# A nanobody against an actinomycete HPt domain

A lone tryptophan marks this site on an HPt domain-containing protein from Actinomycetes. It sits near a proline-containing loop that links two arginine-bearing helices. No design here has been made or assayed, and all structures and binding effects are predictions.

Target: MTEQPVHDAVAALWERFRPLVSSRIETLERFAEGDPRLGAGEAARAAHNLAGALGSYGRHDGSRTARRIEQALRADTPLPEAWLRNEVARLRAEVQ

Starting nanobody: QVQLQESGGGLVQAGGSLRLSCAASGNVSNILLMGWYRQAPGKEREFVASIFDDGGIYYADSVKGRFTISRDNAKNTVYLQMNSLKPEDTAVYYCAVIRLIPGDDFGINSYWGQGTQVTVSS

Backbone model:
């Protein structure tokens, strides 16, 4: 089995769904900036969906970063705001 | 599955120093952060200082320059050196750990110590 047709299909799938991934990262960015309309639960769900989707699209660094964000947000522990902002910025960079 | 043992609290005059310790035992793999939090009477628990798995160190603005967090990885122990203490630092100080849980396990991933009282008199 050659890997080239599999890589091509994954790349095509990624390009089709890139706008949705970007939209979910925007949700995390707004939460990290303190948008009062967003709760930690909503942000954690966005991170969860990103971790799964990015893994499926072969974006493994982004998937790991999204899972770190998700698990931090689901913990019953206040987080340093600067860390969260930095981690979301890292996620954005890893998906582009 | 993580047990936290805190020590080092007490009564001190303003301007003084205290050093807190927190030893983690049990399942100490895949720790995302170890940190210190505090809760003064009538207030919500607030972040004080943390060390993340990538080596990042973060402080609340109110303690920057006065408090230093450090970690002994061999002992899974985190320390908080508190200098130039002020009455507004009076609180119960809690150690916390967040673990990254493998797979789809959705169990408890944050752990707290029992707290240690720090009282800073005028």
């Amino acid at each position: 089995m050659t890997e080239q047709p599999v890589h091509d299909a994954v790349a095509a799938l990624w390009e089709r769904f890139r706008p949705l991934v970007s939209s979910r990262i925007e949700t995390l960015e707004r939460f990290a900036e303190g948008d009062p309309r967003l709760g930690a639960g909503e942000a954690a769900r966005a991170a969860h969906n990103l971790a799964g989707a990015l893994g499926s699209y072969g974006r493994h660094d982004g998937s790991r970063t999204a899972r770190r964000i998700e698990q931090a947000l689901r913990a019953d522990t206040p987080l340093p705001e600067a860390w969260l902002r930095n981690e979301v910025a890292r996620l954005r960079a890893e998906v582009q | 599955q993580v047990q936290l043992q805190e020590s080092g609290g007490g009564l001190v005059q303003a301007g003084g120093s205290l050093r807190l310790s927190c030893a983690a035992s049990g399942n100490v793999s895949n720790i995302l952060l170890m940190g210190w939090y505090r809760q003064a009477p009538g207030k919500e628990r607030e972040f004080v200082a943390s060390i993340f798995d990538d080596g990042g160190i973060y402080y609340a603005d109110s303690v920057k320059g006065r408090f230093t967090i450090s970690r002994d990885n061999a002992k899974n122990t985190v320390y908080l050196q508190m200098n130039s203490l002020k009455p507004e630092d009076t609180a119960v100080y809690y150690c916390a750990v967040i673990r990254l849980i493998p797979g789809d396990d959705f169990g408890i991933n944050s752990y707290w110590g029992q707290g240690t009282q720090v009282t800073v008199s005028s």

Numbering is sequential along each chain, not by an antibody scheme. Substitutions are always in the binder, and each variant is built on and compared with the incumbent, the best design so far.

## 1. Ser50Ala/Phe52Leu

This CDR2 pair is predicted to be tolerated, ranking about level with the start, which stays the incumbent. The pose changes, however. Phe52 lies against target Pro80 and Trp83, whereas Leu52 meets target Leu13, and position 50 trades a glancing contact with target Pro80 for one with Ala9. The tie therefore does not show that leucine suits the original site.

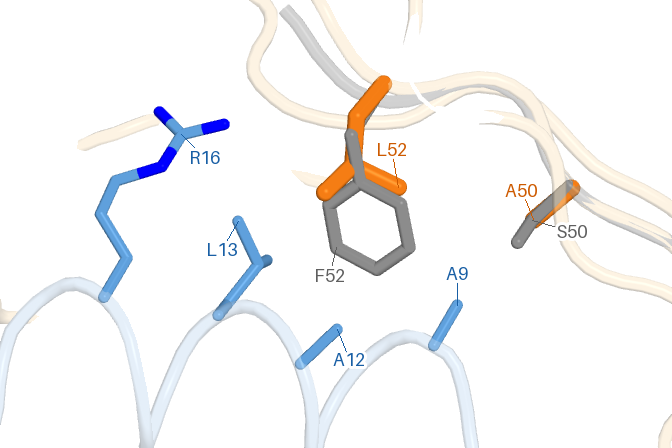
Ser50Ala/Phe52Leu near target Ala9, Leu13 and Arg16, with the old binder laid onto the new pose, old side chains gray, new ones orange and target residues blue. Each close-up shows one of several predicted models, with close polar atoms joined by dashes; the description keeps to bonds found in a majority of the models.

## 2. Asp53Trp/Ile98Val

The variant ranks far lower, and no reliable binding mode emerges. Tryptophan cannot keep the salt bridge from Asp53 in CDR2 to target Arg68, while valine shortens the CDR3 side chain resting on target Ala75 and Thr77. Either loss could be responsible.

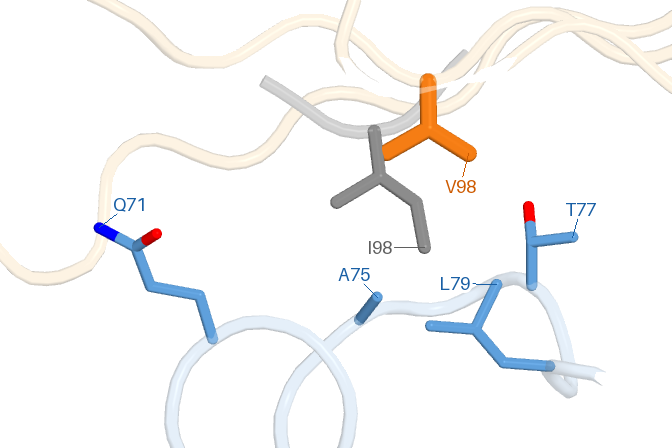
Ile98Val with target Gln71, Ala75, Thr77 and Leu79.

## 3. Ile101Thr/Asn109His

The modelled interface deteriorates sharply, leaving the pose uncertain. In CDR3, the Ile101 backbone hydrogen-bonds to target Arg67 and Gln71, while Asn109 bonds to the target's Gln71 backbone and touches Ala75. Histidine may fit this close approach poorly, though threonine could also unsettle the loop.

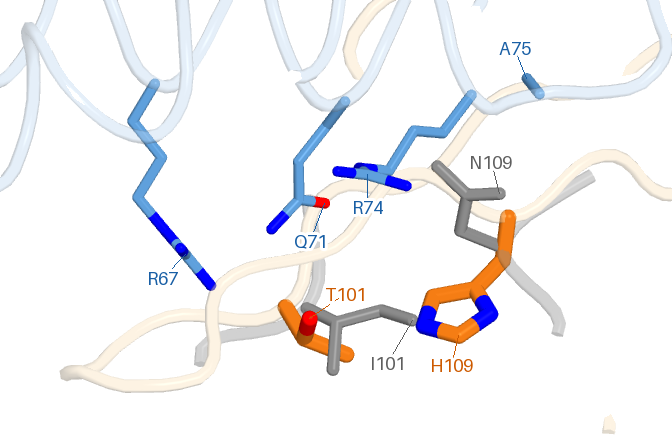
Ile101Thr/Asn109His laid onto the earlier pose, with target Arg67, Gln71, Arg74 and Ala75.

## 4. Phe106Ile/Asn109Pro

This pair underperforms badly in silico and yields no dependable complex. Isoleucine removes the flat CDR3 ring lying against target Arg74. Proline cannot donate a hydrogen bond to the target's Gln71 backbone and also constrains the loop. The two effects cannot be separated.

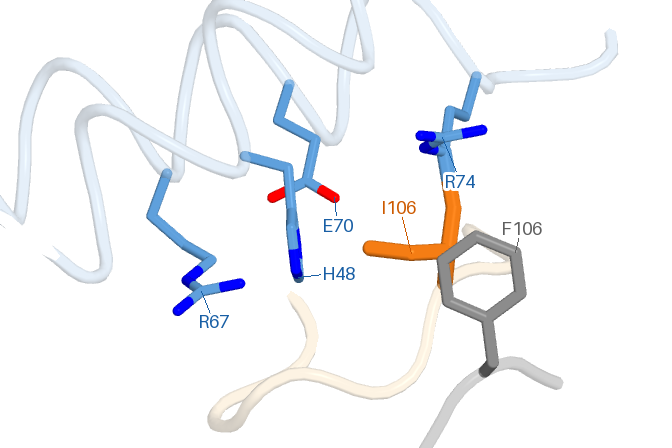
Phe106Ile with target His48, Arg67, Glu70 and Arg74.

## 5. Pro102Trp/Asn109Val

A much weaker binder is expected, with no settled pose. Pro102 only grazes target Arg67 but may shape CDR3, and valine lacks the amide of Asn109. Every replacement of Asn109 so far accompanies a steep drop, which suggests it matters, although none is made alone.

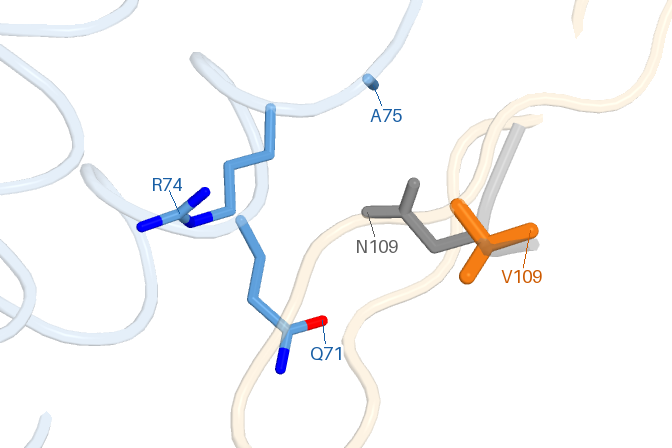
Asn109Val laid onto the earlier pose, with target Gln71, Arg74 and Ala75.

## 6. Ser50Ile

This single substitution is predicted to be severely damaging, and the binder can no longer be placed reliably. Ser50 makes only slight contact with target Pro80, but that need not mean there is spare room. A branched side chain may crowd the proline or the neighbouring binder aromatics.

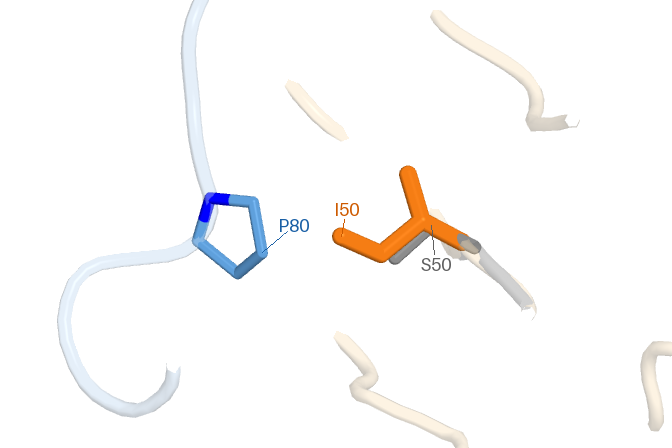
Ser50Ile laid onto the earlier pose, with target Pro80.

## 7. Leu32Arg/Tyr58Trp

The variant falls far below the incumbent and has no clear pose. Leu32 in CDR1 packs against target Arg68 and Ala72, so arginine would bring like charges together. Tyr58 in CDR2 covers target Pro80, Ala82 and Trp83, where a larger ring may not fit.

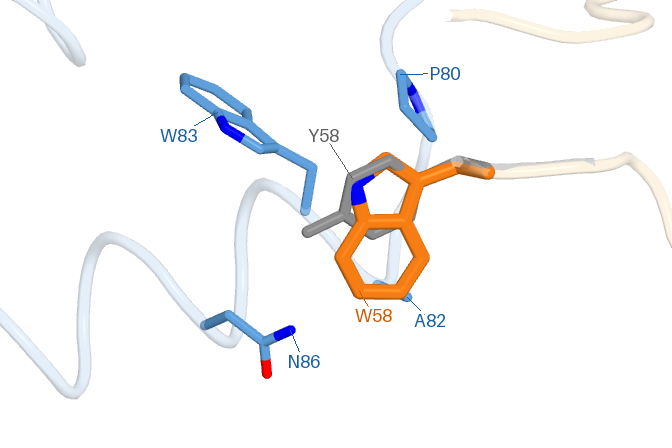
Tyr58Trp laid onto the earlier pose, with target Pro80, Ala82, Trp83 and Asn86.

## 8. Ser50Trp

Tryptophan here ranks far lower too, without a credible docking geometry. The result supports the inference that the space beside target Pro80 is too tight for bulky side chains.

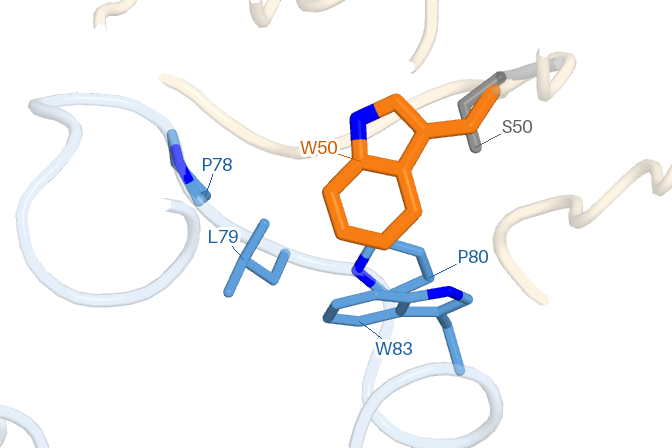
Ser50Trp laid onto the earlier pose, with target Pro78, Leu79, Pro80 and Trp83.

## 9. Phe52Trp

The modelled interface deteriorates greatly, and the pose becomes unreliable. Phe52 fits against target Pro80 and Trp83, and keeping an aromatic ring is not enough to preserve that arrangement. The larger indole is probably the wrong shape.

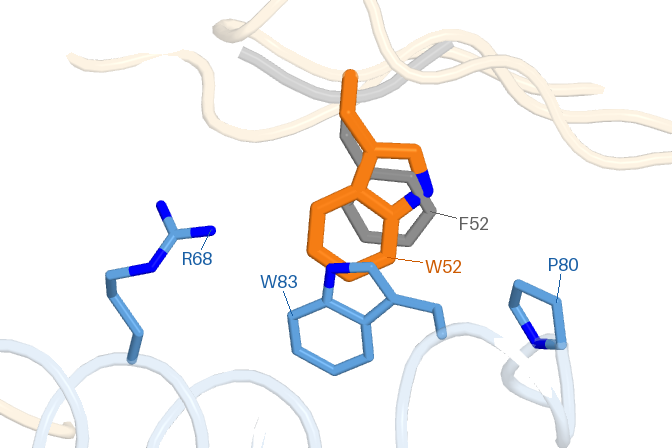
Phe52Trp laid onto the earlier pose, with target Arg68, Pro80 and Trp83.

## 10. Ile101Phe/Ile108Val

This CDR3 pair ranks far higher and becomes the incumbent. Phe101 keeps the backbone hydrogen bonds to target Arg67 and Gln71, and position 108 has no consistent target contact before or after. These contacts do not explain the gain. A better-supported loop conformation is possible, but neither substitution can be credited alone.

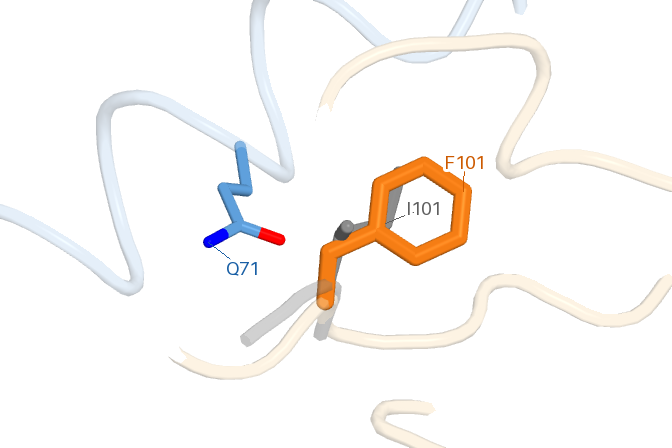
Ile101Phe with target Gln71.

## 11. Tyr58Gly/Phe101Thr

The pair is predicted to be highly damaging, with no trustworthy pose. Glycine strips away the ring covering target Pro80, Ala82 and Trp83, along with the hydrogen bond Tyr58 now makes to target Asn86. Threonine replaces the new Phe101 and, as in variant 3, its own effect is not isolated.

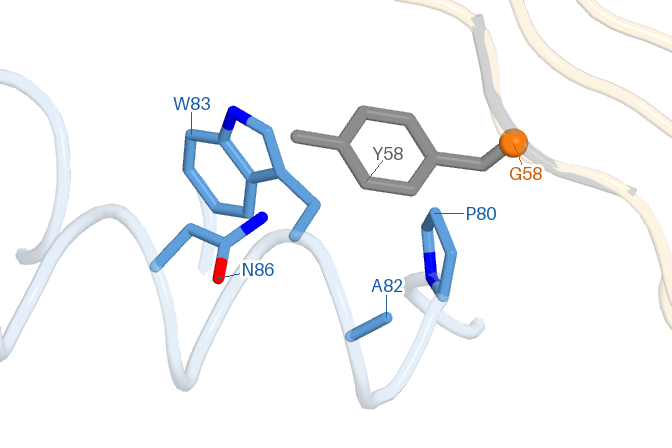
Tyr58Gly laid onto the earlier pose, with target Pro80, Ala82, Trp83 and Asn86.

## 12. Ser110His

Histidine underperforms by a wide margin in silico, leaving the binding mode unresolved. Ser110 in CDR3 rests against target Ala75, where the helix gives way to the loop. A rigid imidazole ring may be too bulky for that corner.

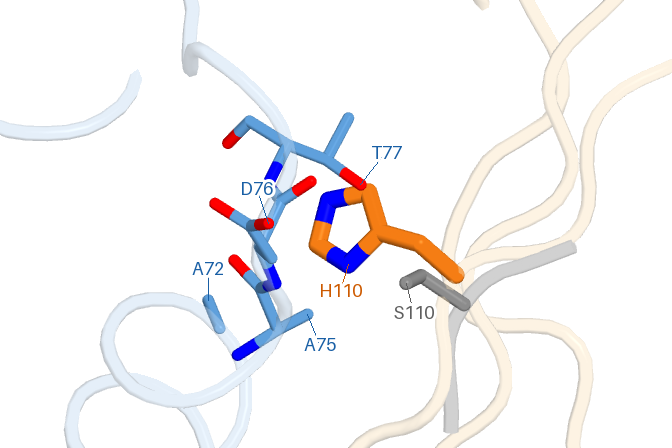
Ser110His laid onto the earlier pose, with target Ala72, Ala75, Asp76 and Thr77.

## 13. Ser50Asp

This variant is expected to be a far weaker binder, and its placement is uncertain. Aspartate would put a charge beside nonpolar target Pro80. With isoleucine and tryptophan also ranking low, position 50 seems to need a small, uncharged residue.

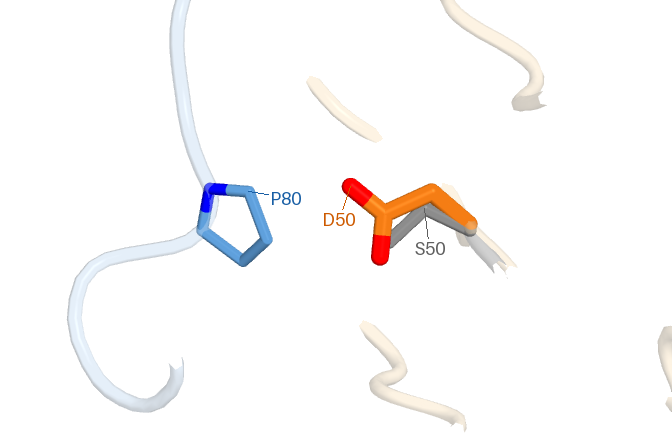
Ser50Asp laid onto the earlier pose, with target Pro80.

## 14. Ser110Asn

The modelled interface improves, and the substitution is carried forward. Where serine simply rests on target Ala75, asparagine hydrogen-bonds to the target's Asp76 backbone and to Thr77. Its compact amide appears to reach these polar groups in a way that histidine's ring does not.

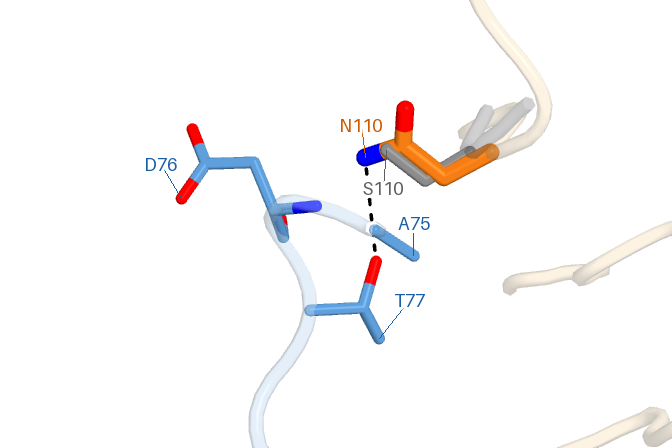
Ser110Asn with target Ala75, Asp76 and Thr77.

## 15. Arg99Leu/Asp104Gly

This CDR3 pair outperforms the incumbent in silico and replaces it. Position 99 only brushes target Gln71 in either form. Asp104 skims target Arg67, whereas Gly104 makes a backbone hydrogen bond to target Arg74.

Other contacts shift as well. The Gly103 backbone switches its bond from target Arg67 to Gln71, Phe106 gains packing on that glutamine, Asp54 gains a salt bridge to target Arg68, and Leu32 loses a contact with target Trp83. Glycine's flexibility may let the loop resettle, but the gain belongs to the pair.

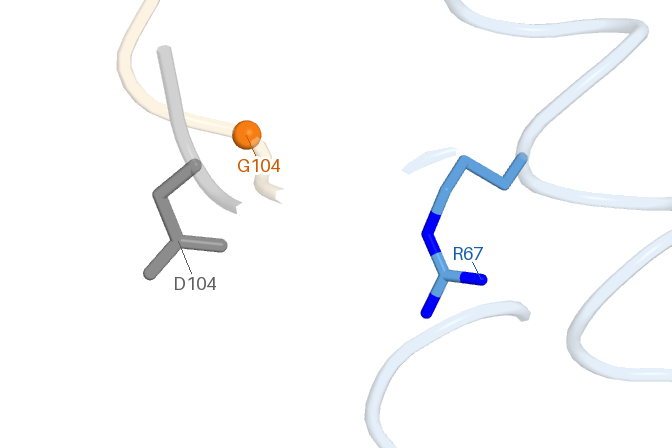
Asp104Gly with target Arg67.

## 16. Phe52Met/Pro102Trp

The variant ranks far lower and lacks a convincing pose, so the incumbent stands. Methionine gives up the ring against target Pro80 and Trp83, while tryptophan replaces a loop proline that lightly touches target Arg67. Pro102Trp also appears in variant 5, but never alone.

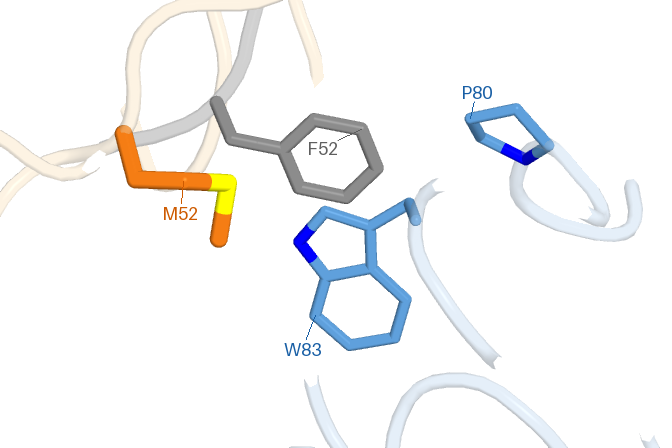
Phe52Met with target Pro80 and Trp83.

## The final design

Variant 15 is the best overall, carrying Arg99Leu/Ile101Phe/Asp104Gly/Ile108Val/Ser110Asn, all in CDR3. It ranks far higher than the start, and its interface is predicted with confidence.

Final nanobody: QVQLQESGGGLVQAGGSLRLSCAASGNVSNILLMGWYRQAPGKEREFVASIFDDGGIYYADSVKGRFTISRDNAKNTVYLQMNSLKPEDTAVYYCAVILLFPGGDFGVNNYWGQGTQVTVSS

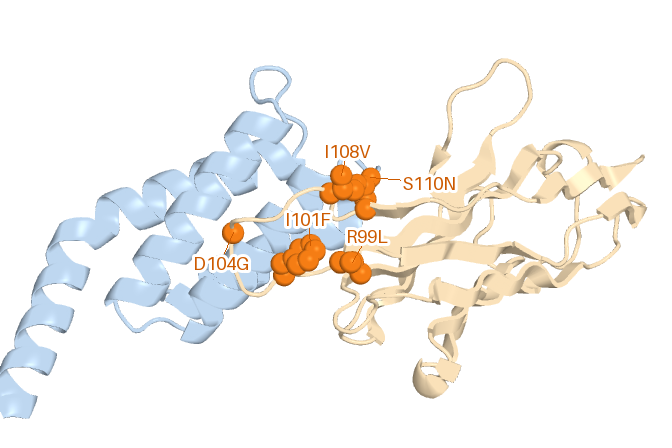
The final complex, with the target pale blue, the binder pale orange and side chains that differ from the start as orange spheres.

## What this target wants from a binder

The predictions favor aromatic cover over target Pro80 and Trp83, supplied by Phe52 and Tyr58, with framework Phe47 also on the proline. Framework Tyr37 and Trp112 lie against target Thr77 and Pro78. Asp53 and Asp54 pair with target Arg68, and Asp54 also reaches Arg90, though it sits near the like charge of Glu87.

Along the target helix from Arg68 to Ala75, the favored design uses nonpolar Leu32, Ile98, Leu100 and Phe106 for packing. The backbones of Phe101, Gly103 and Gly104 bond to target Gln71 or Arg74. Two compact amides complete the fit, Asn109 at the target's Gln71 backbone and Asn110 at Thr77.

Single substitutions argue against bulk or negative charge at binder position 50, tryptophan at 52 and histidine at 110. Paired ones suggest, less firmly, leaving Tyr58, Pro102 and Asn109 in place.